Antibody replacements against an ArsR family transcriptional regulator

The target is an ArsR family transcriptional regulator, shown here as the chain that was modelled: MFLFIKFMDIWDLLGCETRRRIIKIVINGPKYKTEIARILDIGQKAINEHLELLKKFGFLSEFVERQDRGRPRIYYTIPDEIKSIIEDMERMIKKLNRTRI

The starting antibody Fv, with residues numbered sequentially along each chain: VH: EVQLQESGPSLVKPSQTLSLTCSVTGDSITSKFWSWIRKFPGNKLEYMGYINYSGGTYYHPSLKSRISITRDTSKNQYYLQLNSVTTEDTATYYCARLSLDYWGQGTSVTVSS VL: DIVLTQSPATLSVTPGDSVSLSCRASQSVYDRFHWYQQKSHESPRLLIKYIKFLESGIPSRFSGSGSGTDFTLSINSVETEDFGMYFCQQSSSKPYTFGGGTKLEIK

Predicted structure:
Amino acid sequence: MFLFIKFMDIWDLLGCETRRRIIKIVINGPKYKTEIARILDIGQKAINEHLELLKKFGFLSEFVERQDRGRPRIYYTIPDEIKSIIEDMERMIKKLNRTRI
Amino acid sequence: EVQLQESGPSLVKPSQTLSLTCSVTGDSITSKFWSWIRKFPGNKLEYMGYINYSGGTYYHPSLKSRISITRDTSKNQYYLQLNSVTTEDTATYYCARLSLDYWGQGTSVTVSS
Amino acid sequence: DIVLTQSPATLSVTPGDSVSLSCRASQSVYDRFHWYQQKSHESPRLLIKYIKFLESGIPSRFSGSGSGTDFTLSINSVETEDFGMYFCQQSSSKPYTFGGGTKLEIK
């Protein structure tokens, strides 16, 4: 039952290809929701569900773009801590591959 | 509101160890990564390293042989040790969150005989 | 290491002037590029994150632009409180690096 989201773990979260693609799209900088949906070629309901799950587990954060007028845009980014973990993992794996082990 | 405050000696002799404390309020040091940065005379900023929320560290490669960042979660403090200092380590030292959105006020350290 | 080169080193202006500060990266930093202000006897203050997004409490006369390797901080109608040092910073690749700074001073 979806009301039991607290039973989902990180492997369930990251086992979804679409959520992994969202992370890759956002890793280099913040993106607006419609940008992410366009790149993935998926609908609004689907992207909303994926973004909310990723936020809930701490893989995305959001911030509001200040605007002089109109409705403020909400942008999604990878928290600096998560970016740093990913960067460290990639560097360590690259080092191991250079030693042929 | 998150606040950071550096403390430690303002004068250290060459070859000694520089030891600084960062006291954090308004946030738990186990919820973020925490950084040390220094500004040399002449306004050059150098990112020195961080401690993560589990106690793991990252150090700038040029400092890796001399630097240690540690913490005491019960005091909500983290620390910088820089071994074998020279006059080239004279700088203002800052603590900051990893995102560099909150900084301490800075502490001036002179390395001199 | 990614080198950030700021120019000019010093800008002398009169309050009310509009100015632009440049920062160039030695390789792409994507959008993980930020601007800081440091006034005399203060710590650095985050002005703009991710090239163009103003931090809370920063006046709208500040704006950022650029992409990849070339970035600009613009101040429309400089006020007396804006004088001080400005630094760019990248968080795309470790070690994280800062530019050498631009001093904005009264003419």
């Amino acid at each position: 039952m979806f009301l039991f989201i607290k039973f989902m773990d990180i492997w369930d979260l990251l086992g979804c290809e679409t959520r992994r693609r969202i992370i890759k799209i956002v890793i280099n900088g913040p993106k607006y929701k419609t940008e992410i949906a366009r790149i993935l070629d998926i609908g609004q309901k689907a992207i909303n569900e994926h973004l909310e799950l990723l936020k809930k587990f701490g893989f995305l954060s959001e911030f509001v773009e200040r605007q002089d007028r109109g409705r403020p845009r909400i942008y999604y980014t990878i928290p600096d801590e998560i970016k740093s973990i990913i960067e460290d993992m990639e560097r360590m794996i690259k080092k191991l591959n250079r030693t042929r082990i | 509101e998150v606040q950071l405050q550096e403390s430690g000696p303002s004068l250290v002799k060459p070859s000694q160890t520089l030891s600084l404390t960062c006291s954090v309020t308004g946030d738990s040091i186990t919820s973020k990564f925490w950084s040390w940065i220094r500004k040399f005379p002449g306004n050059k900023l150098e990112y020195m390293g961080y401690i993560n929320y589990s106690g793991g560290t990252y150090y700038h490669p040029s400092l890796k042989s001399r630097i240690s960042i540690t913490r005491d979660t019960s005091k909500n403090q983290y620390y910088l040790q820089l071994n074998s200092v020279t006059t080239e380590d004279t700088a203002t030292y800052y603590c900051a969150r990893l995102s560099l959105d909150y900084w301490g006020q800075g502490t001036s350290v002179t390395v001199s005989s | 290491d990614i080198v950030l080169t700021q120019s000019p080193a010093t800008l002398s202006v009169t309050p009310g002037d509009s100015v632009s500060l440049s920062c160039r990266a030695s390789q792409s930093v994507y959008d993980r590029f930020h601007w800081y202000q440091q006034k005399s006897h203060e710590s650095p203050r985050l002005l703009i994150k991710y090239i163009k997004f103003l931090e809370s409490g920063i006046p709208s006369r500040f704006s950022g632009s650029g992409s990849g390797t070339d970035f600009t901080l613009s101040i429309n109608s400089v006020e007396t409180e804006d004088f001080g040092m400005y630094f760019c910073q990248q968080s795309s690749s470790k070690p994280y690096t800062f530019g050498g700074g631009t001093k904005l001073e009264i003419k």

Every structure below, and every effect on binding, is a computational prediction and not a laboratory measurement.

Mutant 1. This mutant carried light-chain Y30->G + K94->R, one replacement in CDR-L1 and one in CDR-L3. From what the model said, the pair likely diminished binding, so the starting design remained the parent. Y30 had rested against target N28, and glycine, with no side chain, left that spot without a steady contact. K94 had made a hydrogen bond to target S84, a backbone hydrogen bond to E87 and a salt bridge with D88. Arginine kept only the salt bridge, and it still sat near the like-charged target R91. Heavy-chain S99 also lost its hydrogen bond to target D80. The thinner set of contacts probably explains the drop, but the two replacements were not separated.

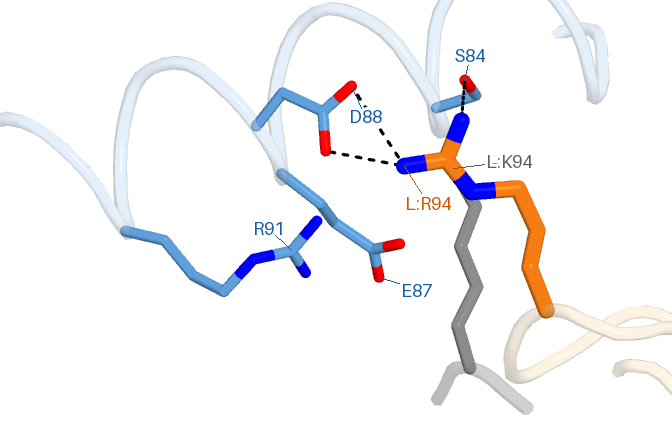
Light-chain K94->R, with the old side chain in gray, the new one in orange and target residues S84, E87, D88 and R91 in blue. Only one of the repeated predictions is pictured each time, with dashes for its possible hydrogen bonds; some don't hold up in repeat predictions, and the text doesn't count them.

Mutant 2. The replacement was light-chain Y50->M, in CDR-L2; its predicted standing against the parent was a match, and it was not carried forward. Y50 had lain against target P30 and F63, and methionine covered the same two residues. Around it, light-chain R32 formed a hydrogen bond to target T77, while K49 and K52 formed salt bridges with D80 and E65. Against that, light-chain K94 lost its packing against S84 and its backbone hydrogen bond to E87. Methionine is also large and hydrophobic, which may be why the swap was tolerated here.

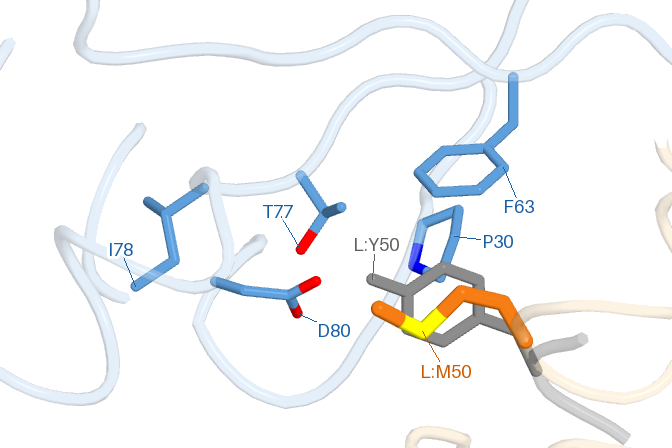
Light-chain Y50->M, shown with target residues P30, F63, T77, I78 and D80.

Mutant 3. Here heavy-chain L98->F, in CDR-H3, was combined with light-chain D31->Q, in CDR-L1. In the presence of L98->F + D31->Q, predicted binding to the target appeared enhanced, and this mutant became the new parent. L98 had sat against target D80 and E81; phenylalanine touched both and reached S84 as well. D31 had offered only a backbone-to-backbone hydrogen bond with target N28. Glutamine kept that bond, lay against G29 and P30, and added a hydrogen bond to target K31. Light-chain Y50 now made a hydrogen bond to target D80, while heavy-chain F33 lost its contact with S84. The broader contacts at both sites may account for the improvement, but nothing here shows how much each replacement contributed.

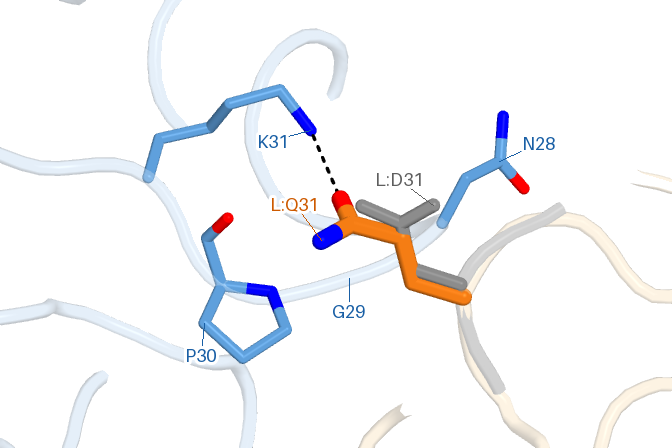
Light-chain D31->Q, shown with target residues N28, G29, P30 and K31.

Mutant 4. The next replacement was light-chain R32->Y, in CDR-L1. What it did to predicted binding, relative to the parent, was improve it, and it was carried forward on top of L98->F and D31->Q. R32 had made hydrogen bonds to the backbone of target I27 and I78 and a salt bridge with D80, but it also sat close to the like-charged K83. Tyrosine kept the hydrogen bond to the backbone of I27 and lay against I27, N28, G29 and K83. Light-chain L54, E55 and I58 now touched target R66, the last two through backbone hydrogen bonds, while heavy-chain Y53 lost its contact with E81. A plausible reason is that an uncharged aromatic side chain suited this patch better than a positive charge beside K83, even at the cost of the salt bridge.

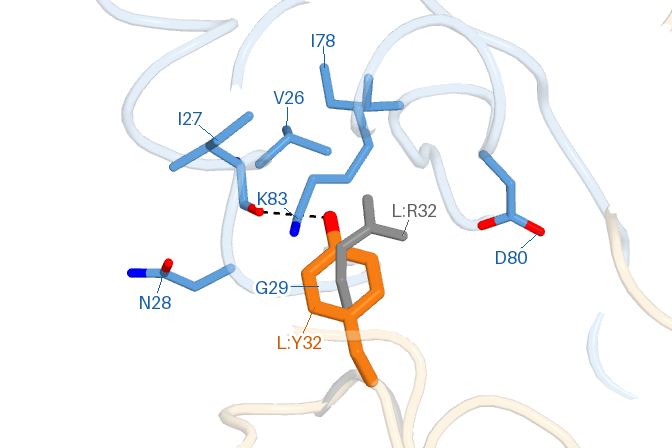
Light-chain R32->Y, shown with target residues V26, I27, N28, G29, I78, D80 and K83.

Mutant 5. This one joined heavy-chain G56->S, in CDR-H2, to light-chain S92->N, in CDR-L3. Judged against the parent, the pair was predicted to confer no change in binding, and the parent stayed. Heavy-chain position 56 had no steady contact with the target before or after. At light-chain position 92 the contact was a backbone hydrogen bond to target K83, and asparagine retained it. Heavy-chain F33 lost its backbone hydrogen bond to E81, with no visible penalty. Since the S92 contact came from the backbone, a change of side chain could plausibly leave it alone.

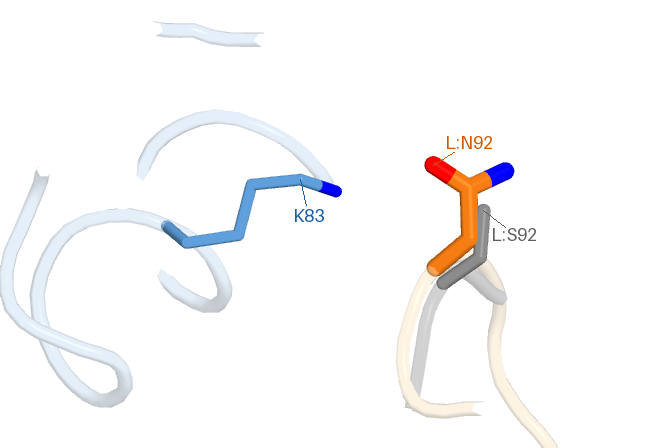
Light-chain S92->N, shown with target residue K83.

Mutant 6. Heavy-chain F98->S, in CDR-H3, was paired with light-chain S56->N, in CDR-L2. For this variant the predicted binding affinity declined by a large margin, and the parent was kept. F98 had lain against target D80, E81 and S84; serine reached only D80. Nearby, heavy-chain F33 lost both its backbone hydrogen bond to E81 and its contact with I85, and S99 lost its hydrogen bond to D80. New contacts from heavy-chain Y53 and light-chain Y50 and S91 did not make up for this. Light-chain position 56 only grazed target R66 in either form, so the loss of a large aromatic side chain at 98 is the likelier cause, although S56->N was never tested alone.

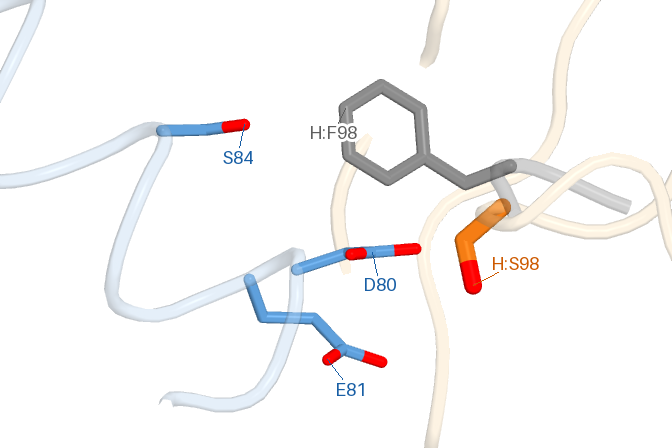
Heavy-chain F98->S, shown with target residues D80, E81 and S84.

Mutant 7. Two CDR-L2 replacements came together, light-chain Y50->W + F53->L. From what the model said, they likely diminished binding, and the parent stayed in place. In the parent, Y50 touched target P30 and F63 and made a hydrogen bond to D80. Tryptophan kept the two contacts and added T77, but lost the hydrogen bond. Leucine at 53 still met the same four target residues as phenylalanine had: P30, F63, E65 and Y75. Light-chain E55 also lost its backbone hydrogen bond to R66. The missing bond to D80 may have mattered, but the smaller, non-aromatic side chain at 53 could have contributed too.

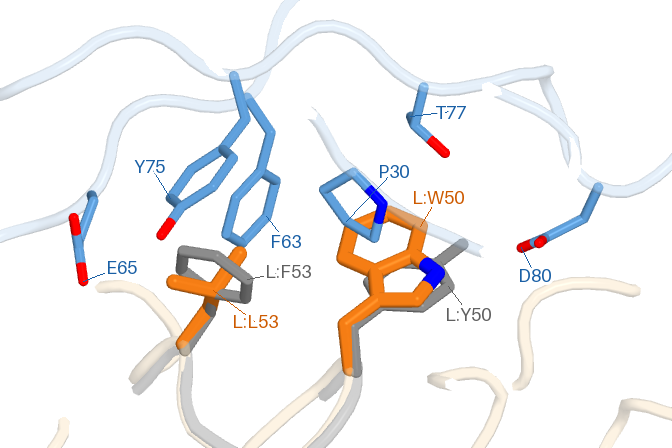
Light-chain Y50->W and F53->L, shown with target residues P30, F63, E65, Y75, T77 and D80.

Mutant 8. The replacement was light-chain Y32->E, returning to the CDR-L1 position changed in mutant 4; its predicted standing was below the parent, which was retained. Y32 had made a hydrogen bond to the backbone of target I27 and lain against I27, N28, G29 and K83. Glutamate kept only K83, now with a salt bridge, and its negative charge sat close to that of target D80. The backbone hydrogen bonds from light-chain S92 to K83 and from K94 to E87 disappeared as well. Repulsion from D80 and the lost contacts around I27 probably outweighed the new salt bridge.

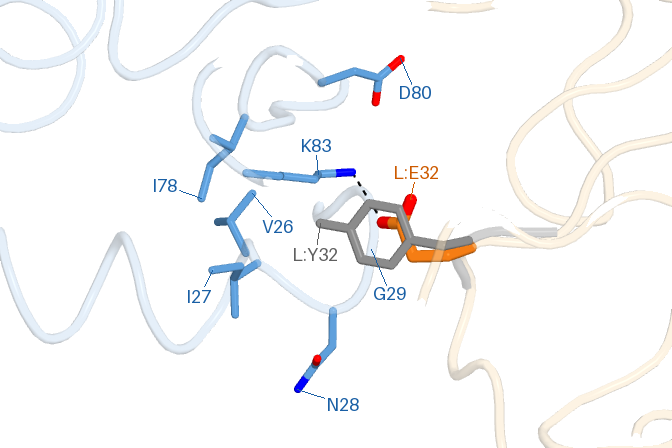
Light-chain Y32->E, shown with target residues V26, I27, N28, G29, I78, D80 and K83.

Mutant 9. This mutant had light-chain Y30->N alone, in CDR-L1. In the presence of Y30->N, predicted binding to the target appeared unaffected, and the parent was not changed. Tyrosine had rested against target N28, and so did asparagine. Heavy-chain Y53 now touched E81, and light-chain S91 made a backbone hydrogen bond to K83, without a visible benefit. The single contact at position 30 evidently did not require an aromatic ring in the model.

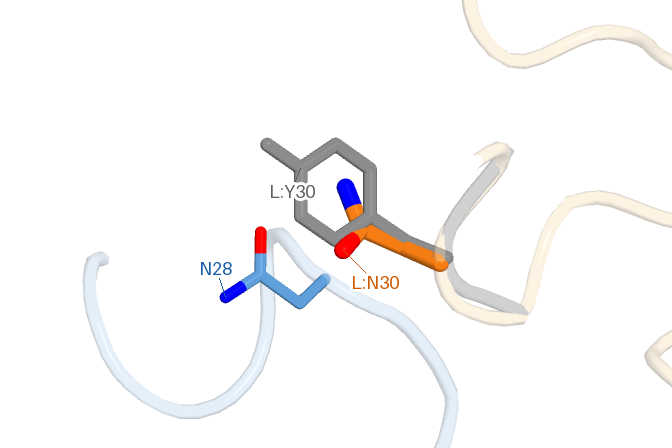
Light-chain Y30->N, shown with target residue N28.

Mutant 10. Light-chain Y30->N appeared again, this time with K52->R in CDR-L2. What the pair did to predicted binding, relative to the parent, was essentially nothing, so neither replacement was kept. Asparagine again lay against target N28. K52 had only brushed target Y75, whereas arginine made a hydrogen bond to Y75 and a salt bridge with E65. The contacts do not explain why these additions brought no improvement.

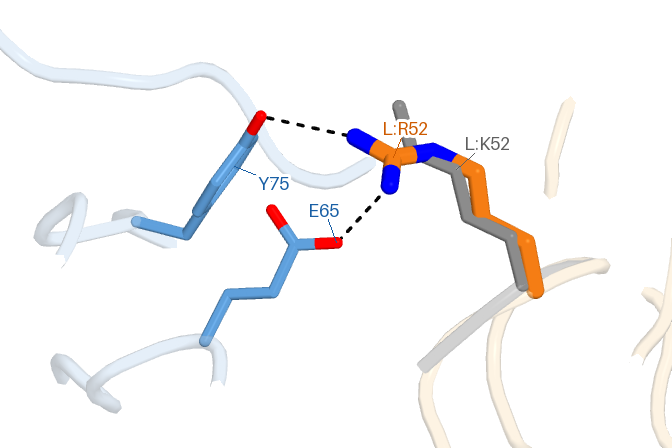
Light-chain K52->R, made alongside Y30->N, shown with target residues E65 and Y75.

Mutant 11. Light-chain Y50->H, in CDR-L2, was joined to S92->P, in CDR-L3. Judged against the parent, the pair was predicted to confer diminished binding, and it was dropped. Histidine still touched target P30 but lost F63 and the hydrogen bond to D80. Proline at 92 lost the backbone hydrogen bond to K83 and met the target only weakly. Light-chain K94 also lost its hydrogen bonds to S84 and E87, while K49 formed a salt bridge with D80. Losses at both sites fit the result, and the two cannot be told apart.

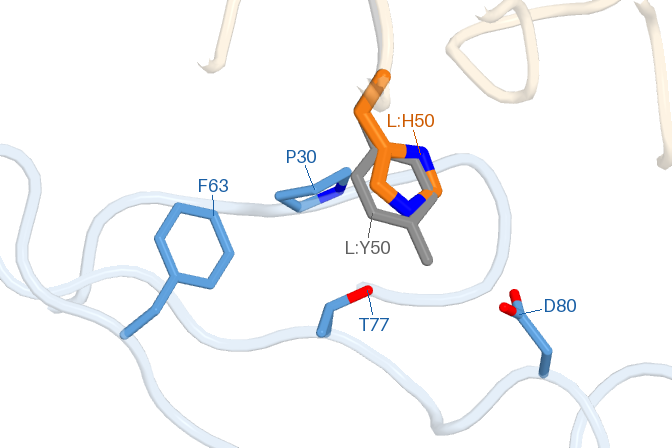
Light-chain Y50->H, shown with target residues P30, F63, T77 and D80.

Mutant 12. Light-chain K52->R was now made alone. For this variant the predicted binding affinity held steady, and the parent remained. As before, arginine made a salt bridge with target E65 and a hydrogen bond to Y75 where lysine had made only slight contact. Both side chains are positively charged, so the change in character was small.

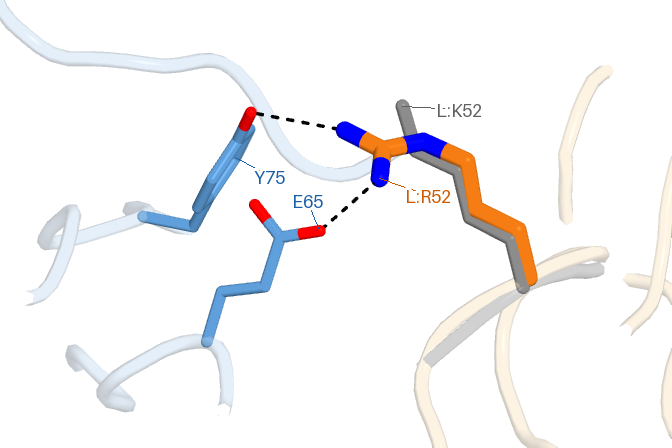
Light-chain K52->R as a single replacement, shown with target residues E65 and Y75.

Mutant 13. Light-chain S92->N was also made alone. From what the model said, it likely had no effect on binding, and the parent stood. The backbone hydrogen bond to target K83 was present with either residue, in keeping with mutant 5.

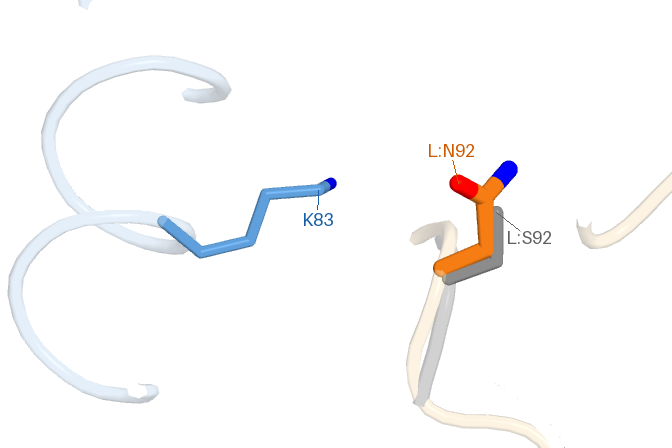
Light-chain S92->N as a single replacement, shown with target residue K83.

Mutant 14. Heavy-chain I29->V, in CDR-H1, was combined with light-chain S92->N; the predicted standing against the parent was a match, and the parent was unchanged. Position 29 had no steady contact with the target in either form, and valine is only slightly smaller than isoleucine. Position 92 kept its backbone hydrogen bond to K83. Heavy-chain Y53 came to rest against E81, again without apparent gain.

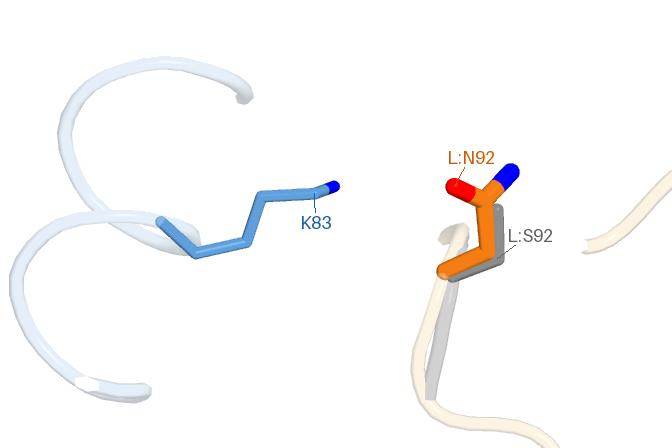
Light-chain S92->N, made alongside heavy-chain I29->V, shown with target residue K83.

Mutant 15. This mutant combined light-chain Y30->L, in CDR-L1, with Y50->R, in CDR-L2. In the presence of both, predicted binding to the target appeared greatly diminished, and the parent was kept. Leucine had only a faint contact with target N28. Arginine at 50 made hydrogen bonds to T77 and the backbone of I78 and a salt bridge with D80, but gave up P30 and F63. Light-chain Q31 lost its hydrogen bonds to N28 and K31. The new polar contacts evidently did not compensate, perhaps because a charged side chain is a poor partner for hydrophobic P30 and F63; the share due to each replacement is unknown.

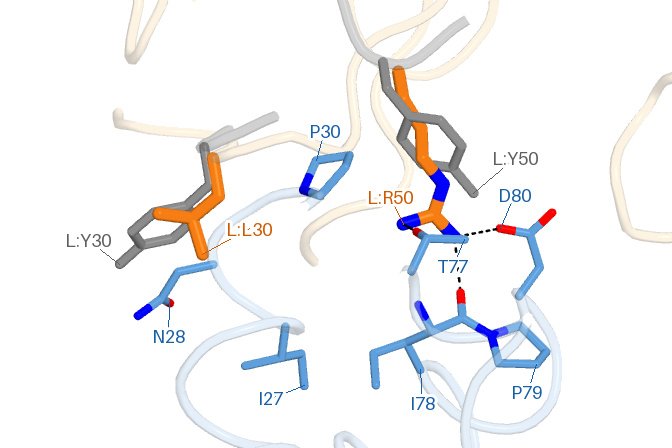
Light-chain Y30->L and Y50->R, shown with target residues I27, N28, P30, T77, I78, P79 and D80.

Mutant 16. The replacement was heavy-chain K32->R, in CDR-H1. What it did to predicted binding, relative to the parent, was essentially nothing, and it was not carried forward. Lysine had sat at the edge of target E81 with only marginal contact, and arginine, with the same charge, did likewise.

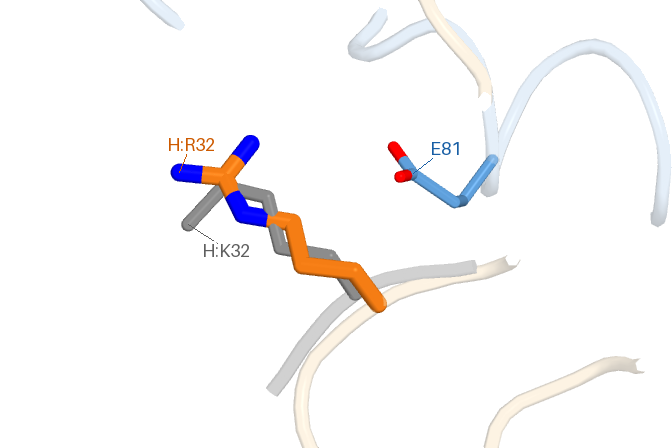
Heavy-chain K32->R, shown with target residue E81.

Mutant 17. The last replacement was heavy-chain S54->A, in CDR-H2. Judged against the parent, it was predicted to confer no change in binding, and the parent stayed. Neither serine nor alanine had a steady contact with the target, which fits the result. Heavy-chain F33 lost its backbone hydrogen bond to E81, as in mutant 5, again without a visible cost.

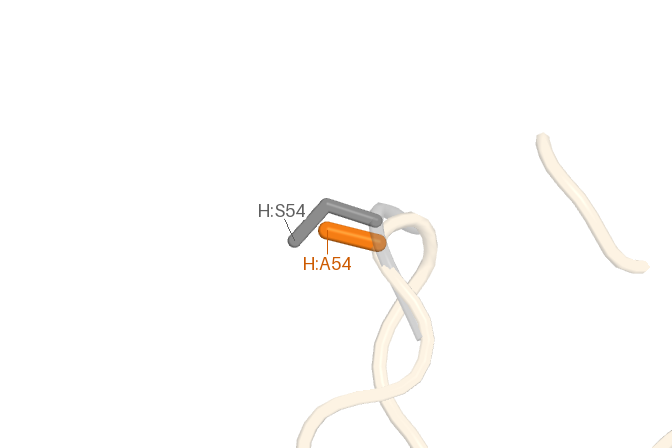
Heavy-chain S54->A, with no target residue close enough to be drawn.

The overall best design was therefore the parent set by mutant 4, which differed from the start by heavy-chain L98->F and light-chain D31->Q + R32->Y and was predicted to bind better than it: VH: EVQLQESGPSLVKPSQTLSLTCSVTGDSITSKFWSWIRKFPGNKLEYMGYINYSGGTYYHPSLKSRISITRDTSKNQYYLQLNSVTTEDTATYYCARFSLDYWGQGTSVTVSS VL: DIVLTQSPATLSVTPGDSVSLSCRASQSVYQYFHWYQQKSHESPRLLIKYIKFLESGIPSRFSGSGSGTDFTLSINSVETEDFGMYFCQQSSSKPYTFGGGTKLEIK

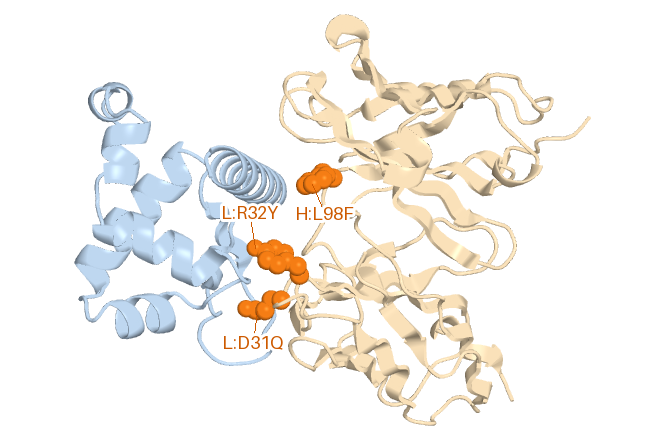
The whole final complex, with the target in pale blue, the binder in pale orange and the side chains that differ from the start as orange spheres.

What did this target want from a binder? The predictions favored an uncharged aromatic side chain at light-chain 32, where tyrosine lay along target I27 to G29 and against K83. Arginine and glutamate both ranked lower there, each in a single-replacement comparison. At heavy-chain 98, beside D80, E81 and S84, they favored a large hydrophobic residue: phenylalanine was part of an improved pair, and serine part of a much poorer one. Glutamine at light-chain 31 looked favorable, but it arrived together with that phenylalanine.

Light-chain 50 faced P30 and F63, with D80 nearby. Tyrosine was the safe choice; methionine matched it in the starting design, before the hydrogen bond to D80 had appeared. Tryptophan, histidine and arginine all occurred in weaker pairs, arginine in the weakest, so a positive charge there is best avoided. Lysine at light-chain 94, among S84, E87 and D88, was also worth keeping, although its replacement by arginine was tested only alongside Y30->G.

Other positions were more forgiving. Light-chain 30 accepted asparagine, while glycine and leucine appeared only in losing pairs. Light-chain 92 accepted asparagine, but proline came with a loss. Light-chain 52 accepted arginine, whose extra salt bridge brought no predicted benefit. Heavy-chain 29, 32, 54 and 56, with little or no target contact, gave no change when replaced. The predictions thus favored protecting the well-packed center of the interface over adding charged contacts at its edge.